Target, ferrous iron transport protein A from Vagococcus fluvialis: MRTINLLDIEEQEEVFVNKITHPDEEMNRRLIDLGFYKGTAIKRVLTSPKGDPIAYRVRGTTIALRNNDAKYVEVTTN

Starting binder, a nanobody (VHH): QVQLVESGGGLVQAGGSLRLSCAASGRTFSTDLMGWFRQAPGKEREFVAVVLIGFGKADYAHSVKGRFTISRDNAKNTVYLQMNSLKPEDTAVYYCAVQRILPGLGVEKYWGQGTQVTVSS

The two are predicted to dock like this:
């Protein structure tokens, strides 16, 4: 089991949220409300041509995040 | 703000095909996600298919992969869902949705009114 940044996972790789490290507590709460809470499975599903934003499958739906926000999501690989 | 209007739903026999349309009015951005969800009676709304508007590659729910195809008409701000090899379990109200990303985790979602698809055996 390794912890890595959400931005470092490969296309179609499935990982699990470990924690959110955004310095602004309100942004952490917004990420949690979007489904990014500990133990949630995430799959990287679509990458825009410029590499930003990236779309992730989370809790049965697909959410696009900007890299400036996704970088605060720490994930584990299993 | 974005308004979404679905069309193309109806009654079809199993094994048949339908093509759904979703027209977006208002401005859409190349970073928007646009796609389809469905809700069968007594069940939660579930993801069907999505495309990132500025990039034509699509993602699909496992249950529809290989049978459904999402496509986009850039000139008309319209996405389509081609549904082939329909099964009774595809019966649902199909909703179009747009997800927009704003700075600072500003996520907006817009939904259409839904269009009924009924697949009879």
């Amino acid at each position: 089991m390794r912890t890595i940044n959400l931005l470092d996972i490969e296309e179609q790789e499935e990982v699990f949220v470990n924690k959110i490290t955004h310095p602004d507590e309100e942004m952490n709460r917004r990420l949690i409300d979007l489904g990014f809470y500990k133990g949630t499975a995430i799959k990287r599903v679509l990458t825009s041509p410029k590499g930003d934003p990236i779309a992730y499958r989370v809790r049965g739906t697909t959410i696009a995040l900007r890299n400036n926000d996704a970088k605060y999501v720490e994930v584990t690989t299993n | 703000q974005v308004q979404l209007v679905e069309s193309g739903g109806g009654l079809v026999q199993a094994g048949g095909s339908l093509r759904l349309s979703c027209a977006a009015s208002g401005r859409t951005f190349s970073t928007d996600l646009m796609g389809w969800f469905r809700q069968a009676p007594g069940k939660e709304r579930e993801f069907v298919a999505v495309v990132l508007i500025g990039f034509g590659k699509a993602d699909y729910a496992h249950s529809v992969k290989g049978r459904f195809t999402i496509s986009r008409d850039n000139a008309k701000n319209t996405v389509y869902l081609q549904m082939n090899s329909l099964k009774p379990e595809d019966t649902a109200v199909y909703y179009c949705a747009v997800q927009r990303i704003l700075p600072g985790l500003g996520v907006e979602k817009y939904w259409g009114q839904g269009t009924q698809v009924t697949v009879s055996s």

The target site spans strands carrying Val45, Leu46, Ala55, Arg57 and Thr61 to Leu65, loops carrying Pro49, Pro53 and Arg66, and a helical patch of Met27, Arg30, Leu31 and Leu34. Numbering is sequential along each chain, not by an antibody scheme, and every swap is in the binder. All structures and outcomes here come from computational prediction, not from an assay.

## Step 1

Problem: What does Leu33Asp, in CDR1, do to the starting design?

Solution: It is predicted to impair binding severely. Leu33 rests against target Ala55, Thr62, Ile63 and Ala64, whereas the variant cannot be placed reliably. Burying a charge on this largely nonpolar patch is probably costly.

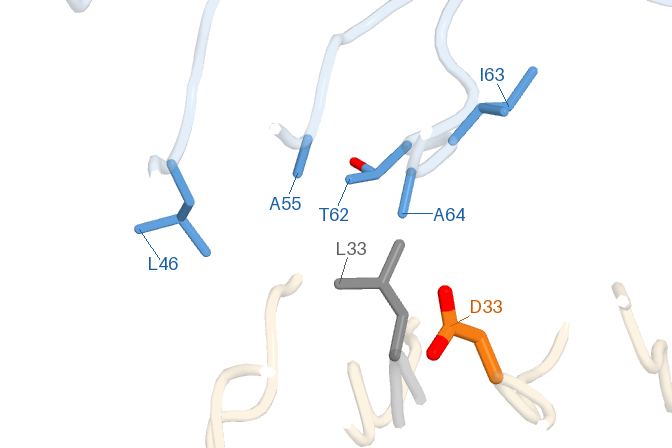
Leu33Asp beside target Ala55, Thr62, Ile63 and Ala64, with the old side chain gray, the new one orange and target residues blue. Only one of the repeated predictions is pictured each time, with dashes for its possible hydrogen bonds; a bond that most other predictions lack is treated as absent in the text.

## Step 2

Problem: How does Thr31Val + Gln99Tyr + Leu105Tyr fare?

Solution: Predicted binding is greatly reduced. Originally, Thr31 meets target Pro53, Gln99 meets target Ile63, and Leu105 nestles among target Met27, Arg30, Leu31 and Asp69. No dependable complex emerges. The CDR3 tyrosines may be too bulky, but no swap is isolated.

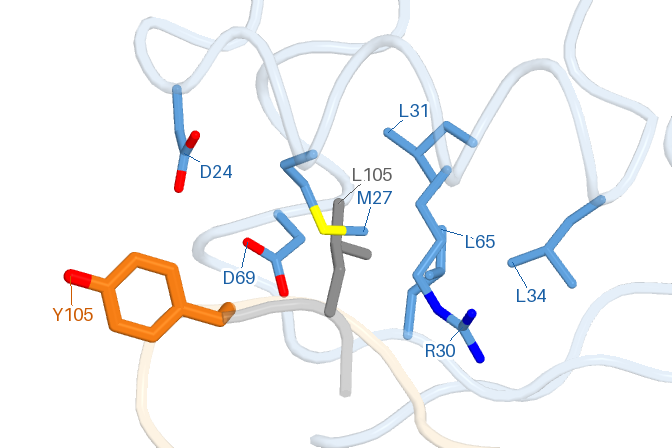
Leu105Tyr near target Met27, Arg30, Leu31 and Asp69.

## Step 3

Problem: What about Leu105Arg alone?

Solution: The variant is expected to be a weaker binder. Its placement is uncertain, but leucine plausibly suits the hydrophobic target Met27 and Leu31 better than a positive charge beside target Arg30.

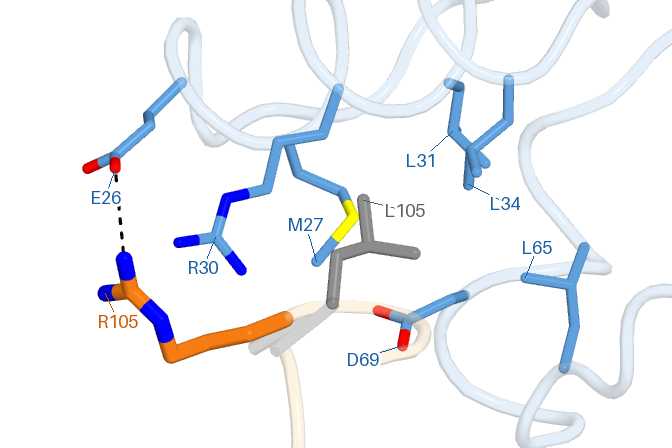
Leu105Arg near target Met27, Arg30 and Leu31.

## Step 4

Problem: What follows from Leu33Glu?

Solution: Predicted binding is reduced, though less than with aspartate. No trustworthy arrangement replaces leucine's strand contacts. Glutamate's extra length might let its charge partly escape burial.

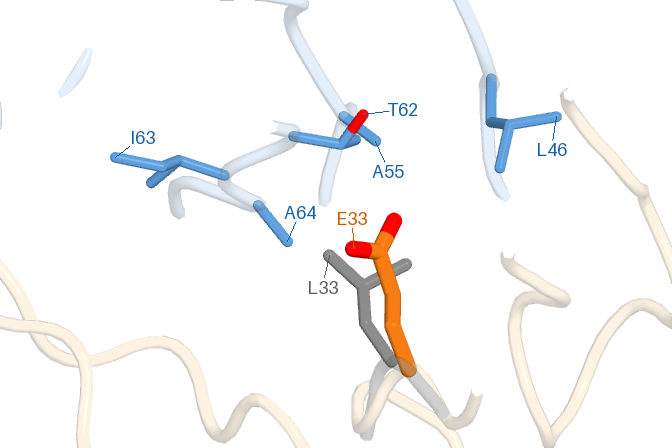
Leu33Glu, overlaid on the earlier pose, with target Ala55, Thr62 and Ala64.

## Step 5

Problem: How does an aromatic ring, Leu33Tyr, compare?

Solution: It is predicted to be strongly deleterious. The complex becomes uncertain, perhaps because the ring cannot fit where leucine meets the target strands.

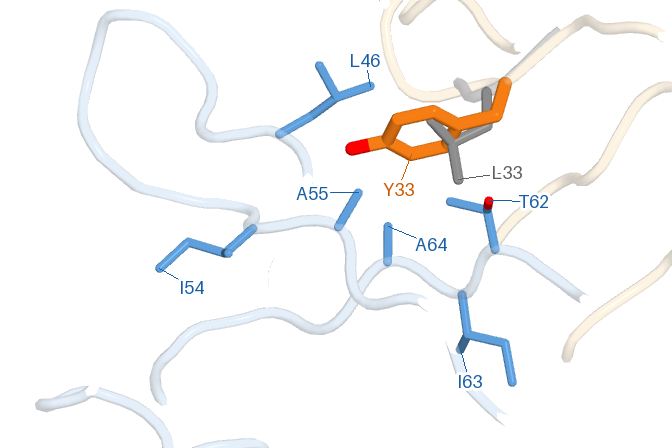
Leu33Tyr with target Ile54, Ala55, Thr62 and Ala64.

## Step 6

Problem: And an uncharged amide, Leu33Asn?

Solution: Predicted binding falls sharply, again without a reliable pose. Asparagine is close to leucine in size, so polarity itself seems unwelcome against these strands.

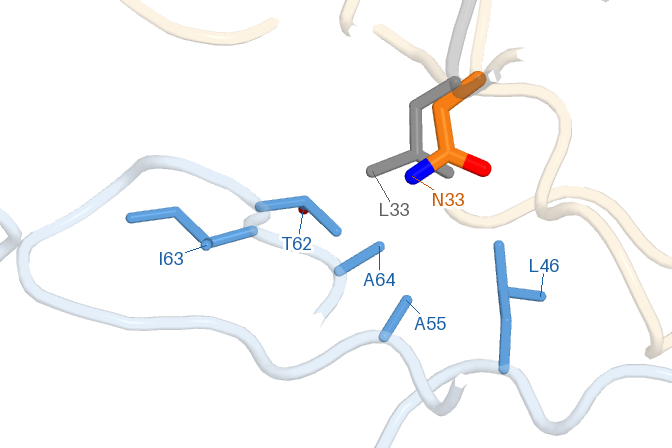
Leu33Asn, overlaid on the earlier pose, with target Ala55, Thr62 and Ile63.

## Step 7

Problem: What does Thr31Arg do in CDR1?

Solution: It is predicted to be neutral, and the starting design remains the running best. Arg31 keeps the contact with target Pro53 but approaches the like charge of target Arg66. Binder Gln99 trades target Ile63 for a hydrogen bond to the target Thr62 backbone, while binder Ile101 moves from target Ala64 to Ile63. These changes may offset each other.

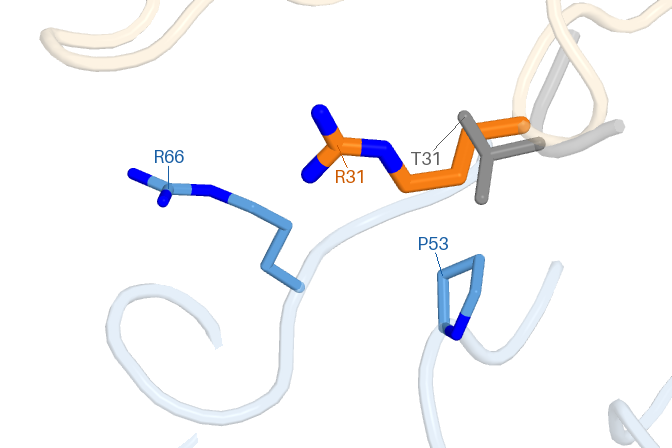
Thr31Arg beside target Pro53 and Arg66.

## Step 8

Problem: What comes of Leu33Pro + Gly104Val?

Solution: A much weaker binder is expected. Leu33 lies on the strands, and the Gly104 backbone in CDR3 hydrogen-bonds to target Arg30; the variant has no credible placement. Both swaps restrict the backbone, so either could be responsible.

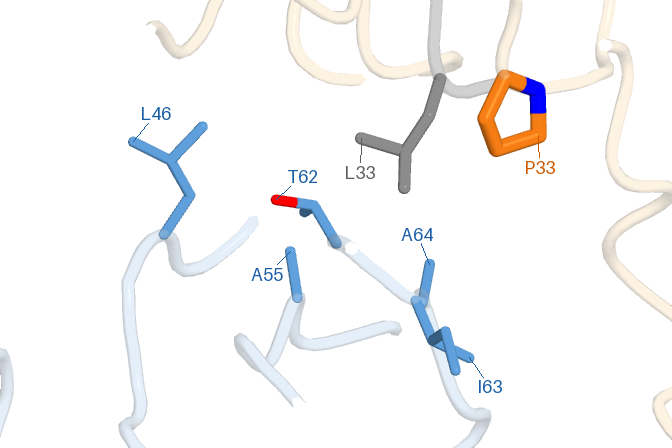
Leu33Pro with target Ala55, Thr62, Ile63 and Ala64.

## Step 9

Problem: How does Thr28Ile + Lys57Gly + Gly106Arg, one swap per CDR, fare?

Solution: It is predicted to improve binding, and all three swaps enter the running best. Binder position 28 makes no stable contact either way, position 57 still grazes target Leu46, and Arg106 newly brushes target Arg30. Binder Gln99 and Ile101 lose their packing against target Ile63 and Ala64, respectively. These contacts do not explain the gain.

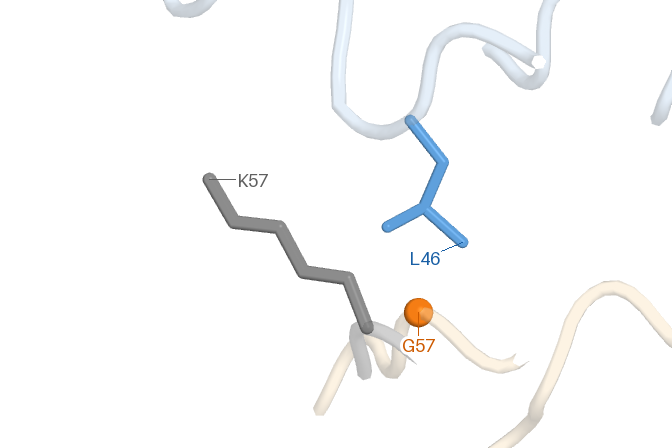
Lys57Gly beside target Leu46.

## Step 10

Problem: What happens with Gly57Lys + Ala58Thr in CDR2?

Solution: Predicted binding is reduced. Both positions still only skim target Leu46, with Lys57 also brushing target Thr47. Binder Phe55 loses its packing against that threonine, and binder Asp59 loses a hydrogen bond to target Thr62. Glycine may permit a favorable loop shape, though the swaps are not separated.

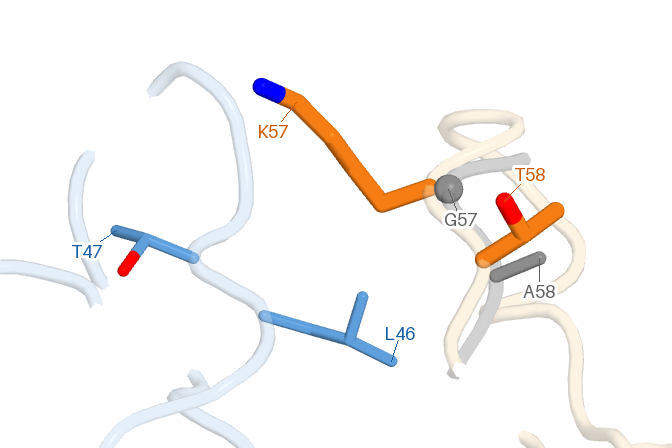
Gly57Lys + Ala58Thr near target Leu46 and Thr47.

## Step 11

Problem: What is the effect of Ala58Trp + Gly104Arg + Arg106Ser?

Solution: The trio is predicted to be deleterious. Arg104 keeps the backbone bond to target Arg30, adds salt bridges to target Asp24 and Glu26, and leans on target Met27. Trp58 and Ser106 remain marginal contacts. Repulsion between Arg104 and target Arg30, with the same two CDR2 losses as in step 10, may outweigh the new bridges.

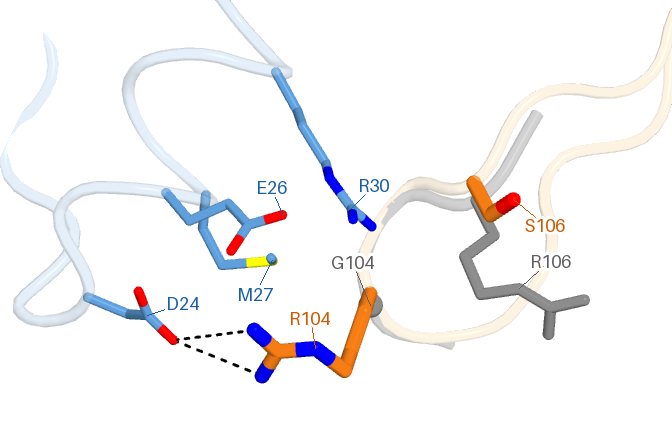
Gly104Arg + Arg106Ser near target Asp24, Glu26, Met27 and Arg30.

## Step 12

Problem: How does Ala58Phe + Asp59Tyr compare?

Solution: It is predicted to impair binding. Phe58, like alanine, hardly reaches target Leu46. Tyr59 retains packing against target Val45 and Leu46 and lies against target Arg57, but loses aspartate's salt bridge to it and hydrogen bond to target Thr62. The backbone bond from binder Tyr60 to that arginine also goes. Ring packing probably cannot replace this polar network.

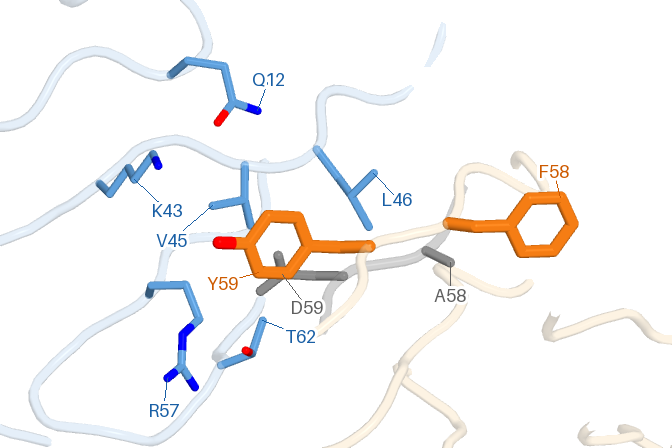
Ala58Phe + Asp59Tyr near target Val45, Leu46, Arg57 and Thr62.

## Step 13

Problem: What do the hydrophobic swaps Thr31Val + Ala58Leu do?

Solution: Predicted binding is essentially unchanged, and neither is kept. Val31 gives up packing against target Pro53 and Arg66 for glancing contacts, Leu58 stays peripheral, and binder Ile101 gains target Leu65. Both swapped positions appear fairly tolerant.

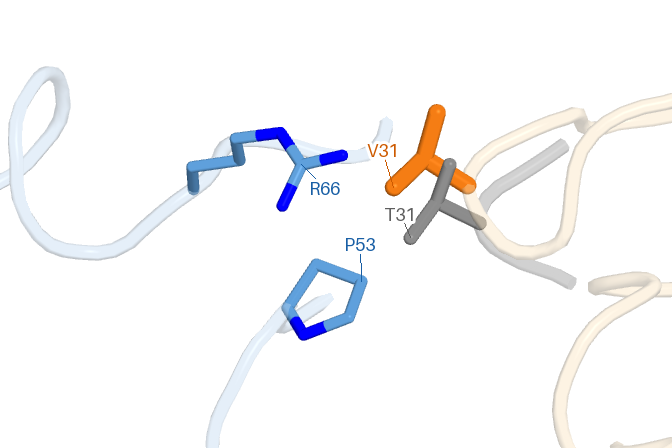
Thr31Val beside target Pro53 and Arg66.

## Step 14

Problem: What does Leu33Pro do alone on the running best?

Solution: A weaker binder is expected. Pro33 holds target Thr62 but releases Ile63 and Ala64. The pose shifts: binder Phe55 moves from target Pro49 to Pro53 and Ile54, and binder Asp59 loses its bond to target Thr62. Proline's rigid ring and missing backbone hydrogen may strain CDR1.

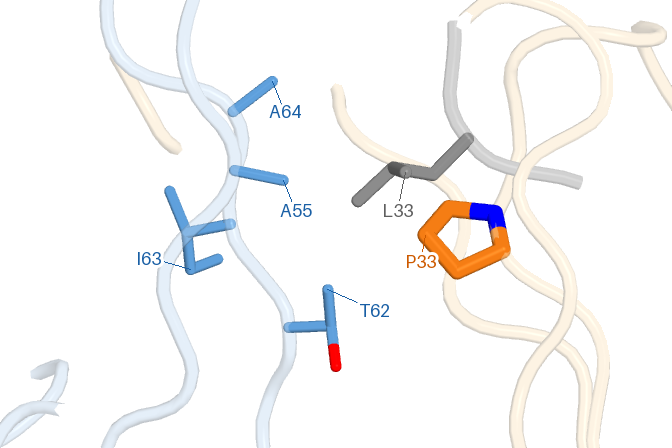
Leu33Pro beside target Thr62, Ile63 and Ala64.

## Step 15

Problem: What follows from Leu33Ala + Gly104Ala?

Solution: Predicted binding is improved, and both swaps join the running best. Ala33 retains only target Thr62, while Ala104 preserves the backbone bond to target Arg30. In a shifted pose, binder Phe37, Leu52 and Phe55 gain target Gly60, Ala55 and Pro53, respectively. Binder Thr31 leaves target Pro53, Phe55 leaves target Pro49, and Asp59 loses its bond to target Thr62.

A small nonpolar residue at 33 may let the binder resettle without proline's constraints, and Ala104 may steady CDR3. Neither can be credited alone.

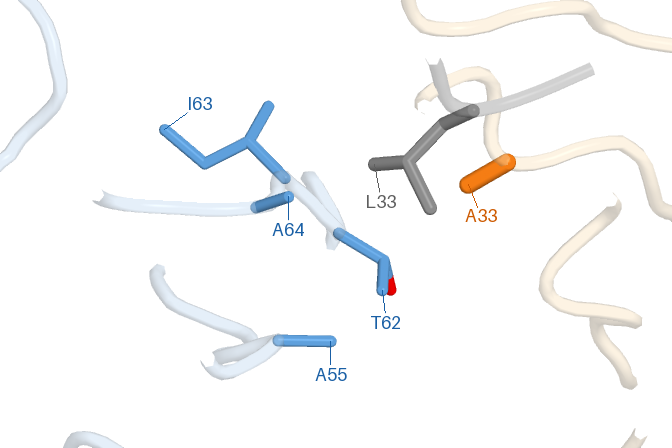
Leu33Ala with target Ala55, Thr62, Ile63 and Ala64.

## Step 16

Problem: How does Phe55Asn + Ile101Val fare?

Solution: The pair is predicted to be highly deleterious, and no reliable pose remains. Phe55 in CDR2 spreads over target Leu46, Thr47, Ser48, Pro53, Ile54, Ala55 and Ala64, whereas Ile101 in CDR3 only skims target Ile63 to Leu65. Losing the broad aromatic surface is the likelier cause, though it is not tested separately.

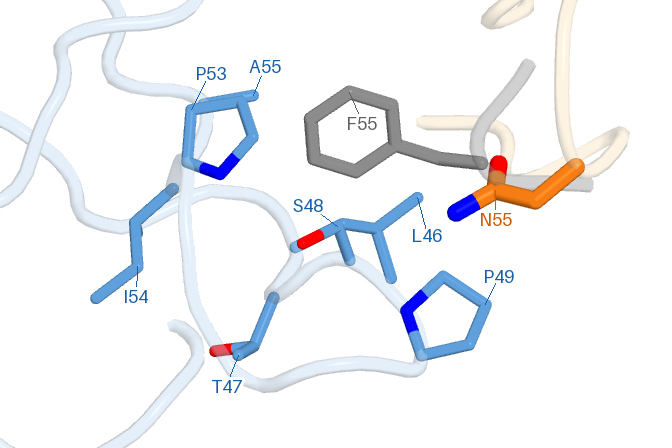
Phe55Asn, overlaid on the earlier pose, with target Leu46, Thr47, Ser48 and Pro53.

## Step 17

Problem: What does Gly57Asp do?

Solution: Predicted binding drops steeply. Gly57 merely grazes target Leu46, yet the variant cannot be positioned with confidence, so contacts explain little. CDR2 may need glycine's backbone freedom or lack of bulk here, consistent with steps 9 and 10.

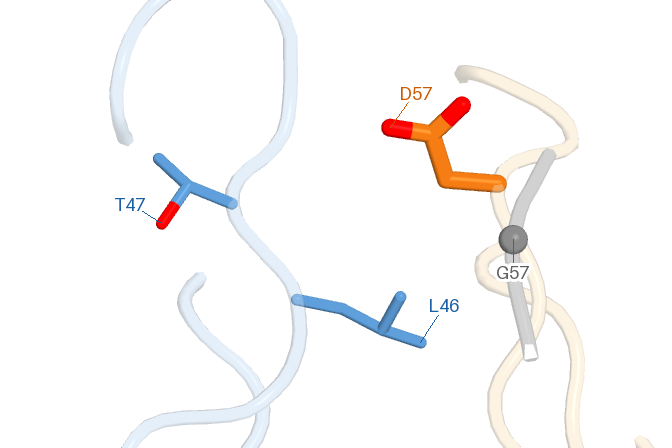
Gly57Asp beside target Leu46 and Thr47.

## Step 18

Problem: What is the result of Ala33Asn + Ala104Gly?

Solution: The variant is expected to be a far weaker binder. Asn33 replaces packing against target Thr62 with a hydrogen bond to its backbone, and Gly104 keeps the bond to target Arg30. Although binder Leu52 and Tyr60 gain contacts, binder Phe37, Val50 and Gln99 lose target Gly60, Thr62 and Thr61, respectively. Step 6 suggests that asparagine's polarity is costly, but Gly104 may contribute.

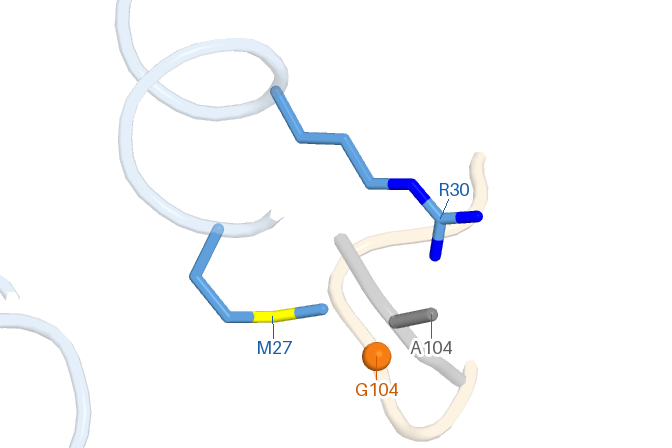
Ala104Gly near target Met27 and Arg30.

## Step 19

Problem: What happens when Ile101Gly removes a CDR3 side chain?

Solution: The swap is predicted to be beneficial and is kept. Ile101 lightly touches target Ile63, Ala64 and Leu65; Gly101 still brushes the first two, and binder Phe55 loses target Ala64. No new contact explains the gain, though glycine may relieve crowding or loop strain.

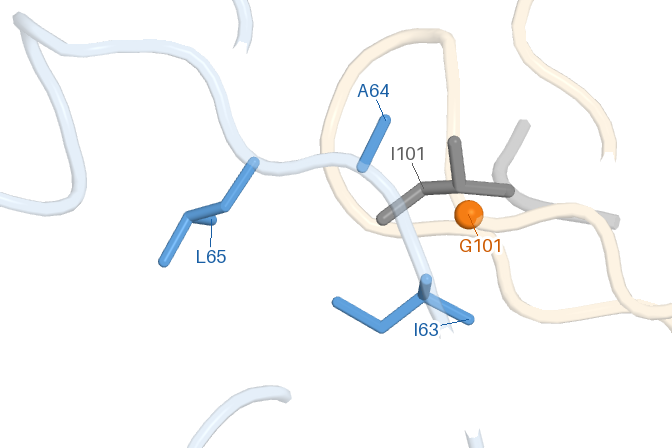
Ile101Gly beside target Ile63, Ala64 and Leu65.

## What the target wants

The overall best design carries Thr28Ile + Leu33Ala + Lys57Gly + Ile101Gly + Gly104Ala + Gly106Arg. Its interface is modelled with confidence, and its predicted binding is much improved over the start.

Its sequence: QVQLVESGGGLVQAGGSLRLSCAASGRIFSTDAMGWFRQAPGKEREFVAVVLIGFGGADYAHSVKGRFTISRDNAKNTVYLQMNSLKPEDTAVYYCAVQRGLPALRVEKYWGQGTQVTVSS

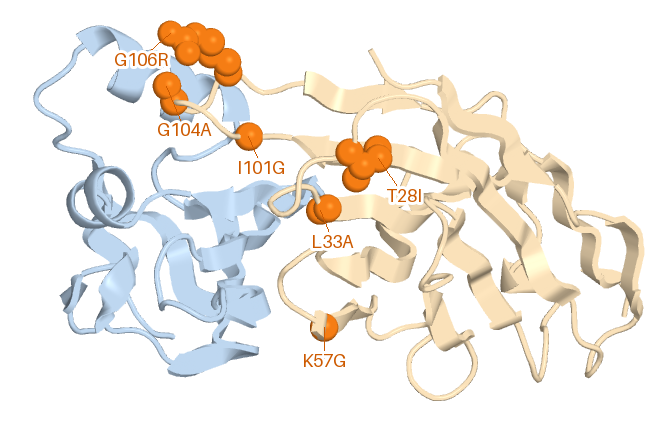
The whole final complex, with the target pale blue, the binder pale orange and side chains that differ from the start as orange spheres.

The predictions favor hydrophobic contacts in two areas. On the strands and loops, binder Phe55 lays an aromatic ring across target Leu46 to Ser48 and Pro53 to Ala55, while binder Ala33, Val50, Leu52 and Gln99 surround target Thr62. On the helical patch, aliphatic binder Leu105 and Val107 cover target Met27, Leu31 and Leu34. Polar links complete the interface: acidic binder Asp59 pairs with target Lys43 and Arg57, and the backbone of binder Ala104 bonds to target Arg30.

Around these contacts, the predictions favor small binder residues: glycine at 57 and 101, and alanines at 33 and 104, supported as a pair. They disfavor charged, polar, aromatic or proline residues at 33, aspartate at 57 and arginine at 105. Combined swaps also caution against replacing Phe55 or Asp59, or placing a bulky residue at 104.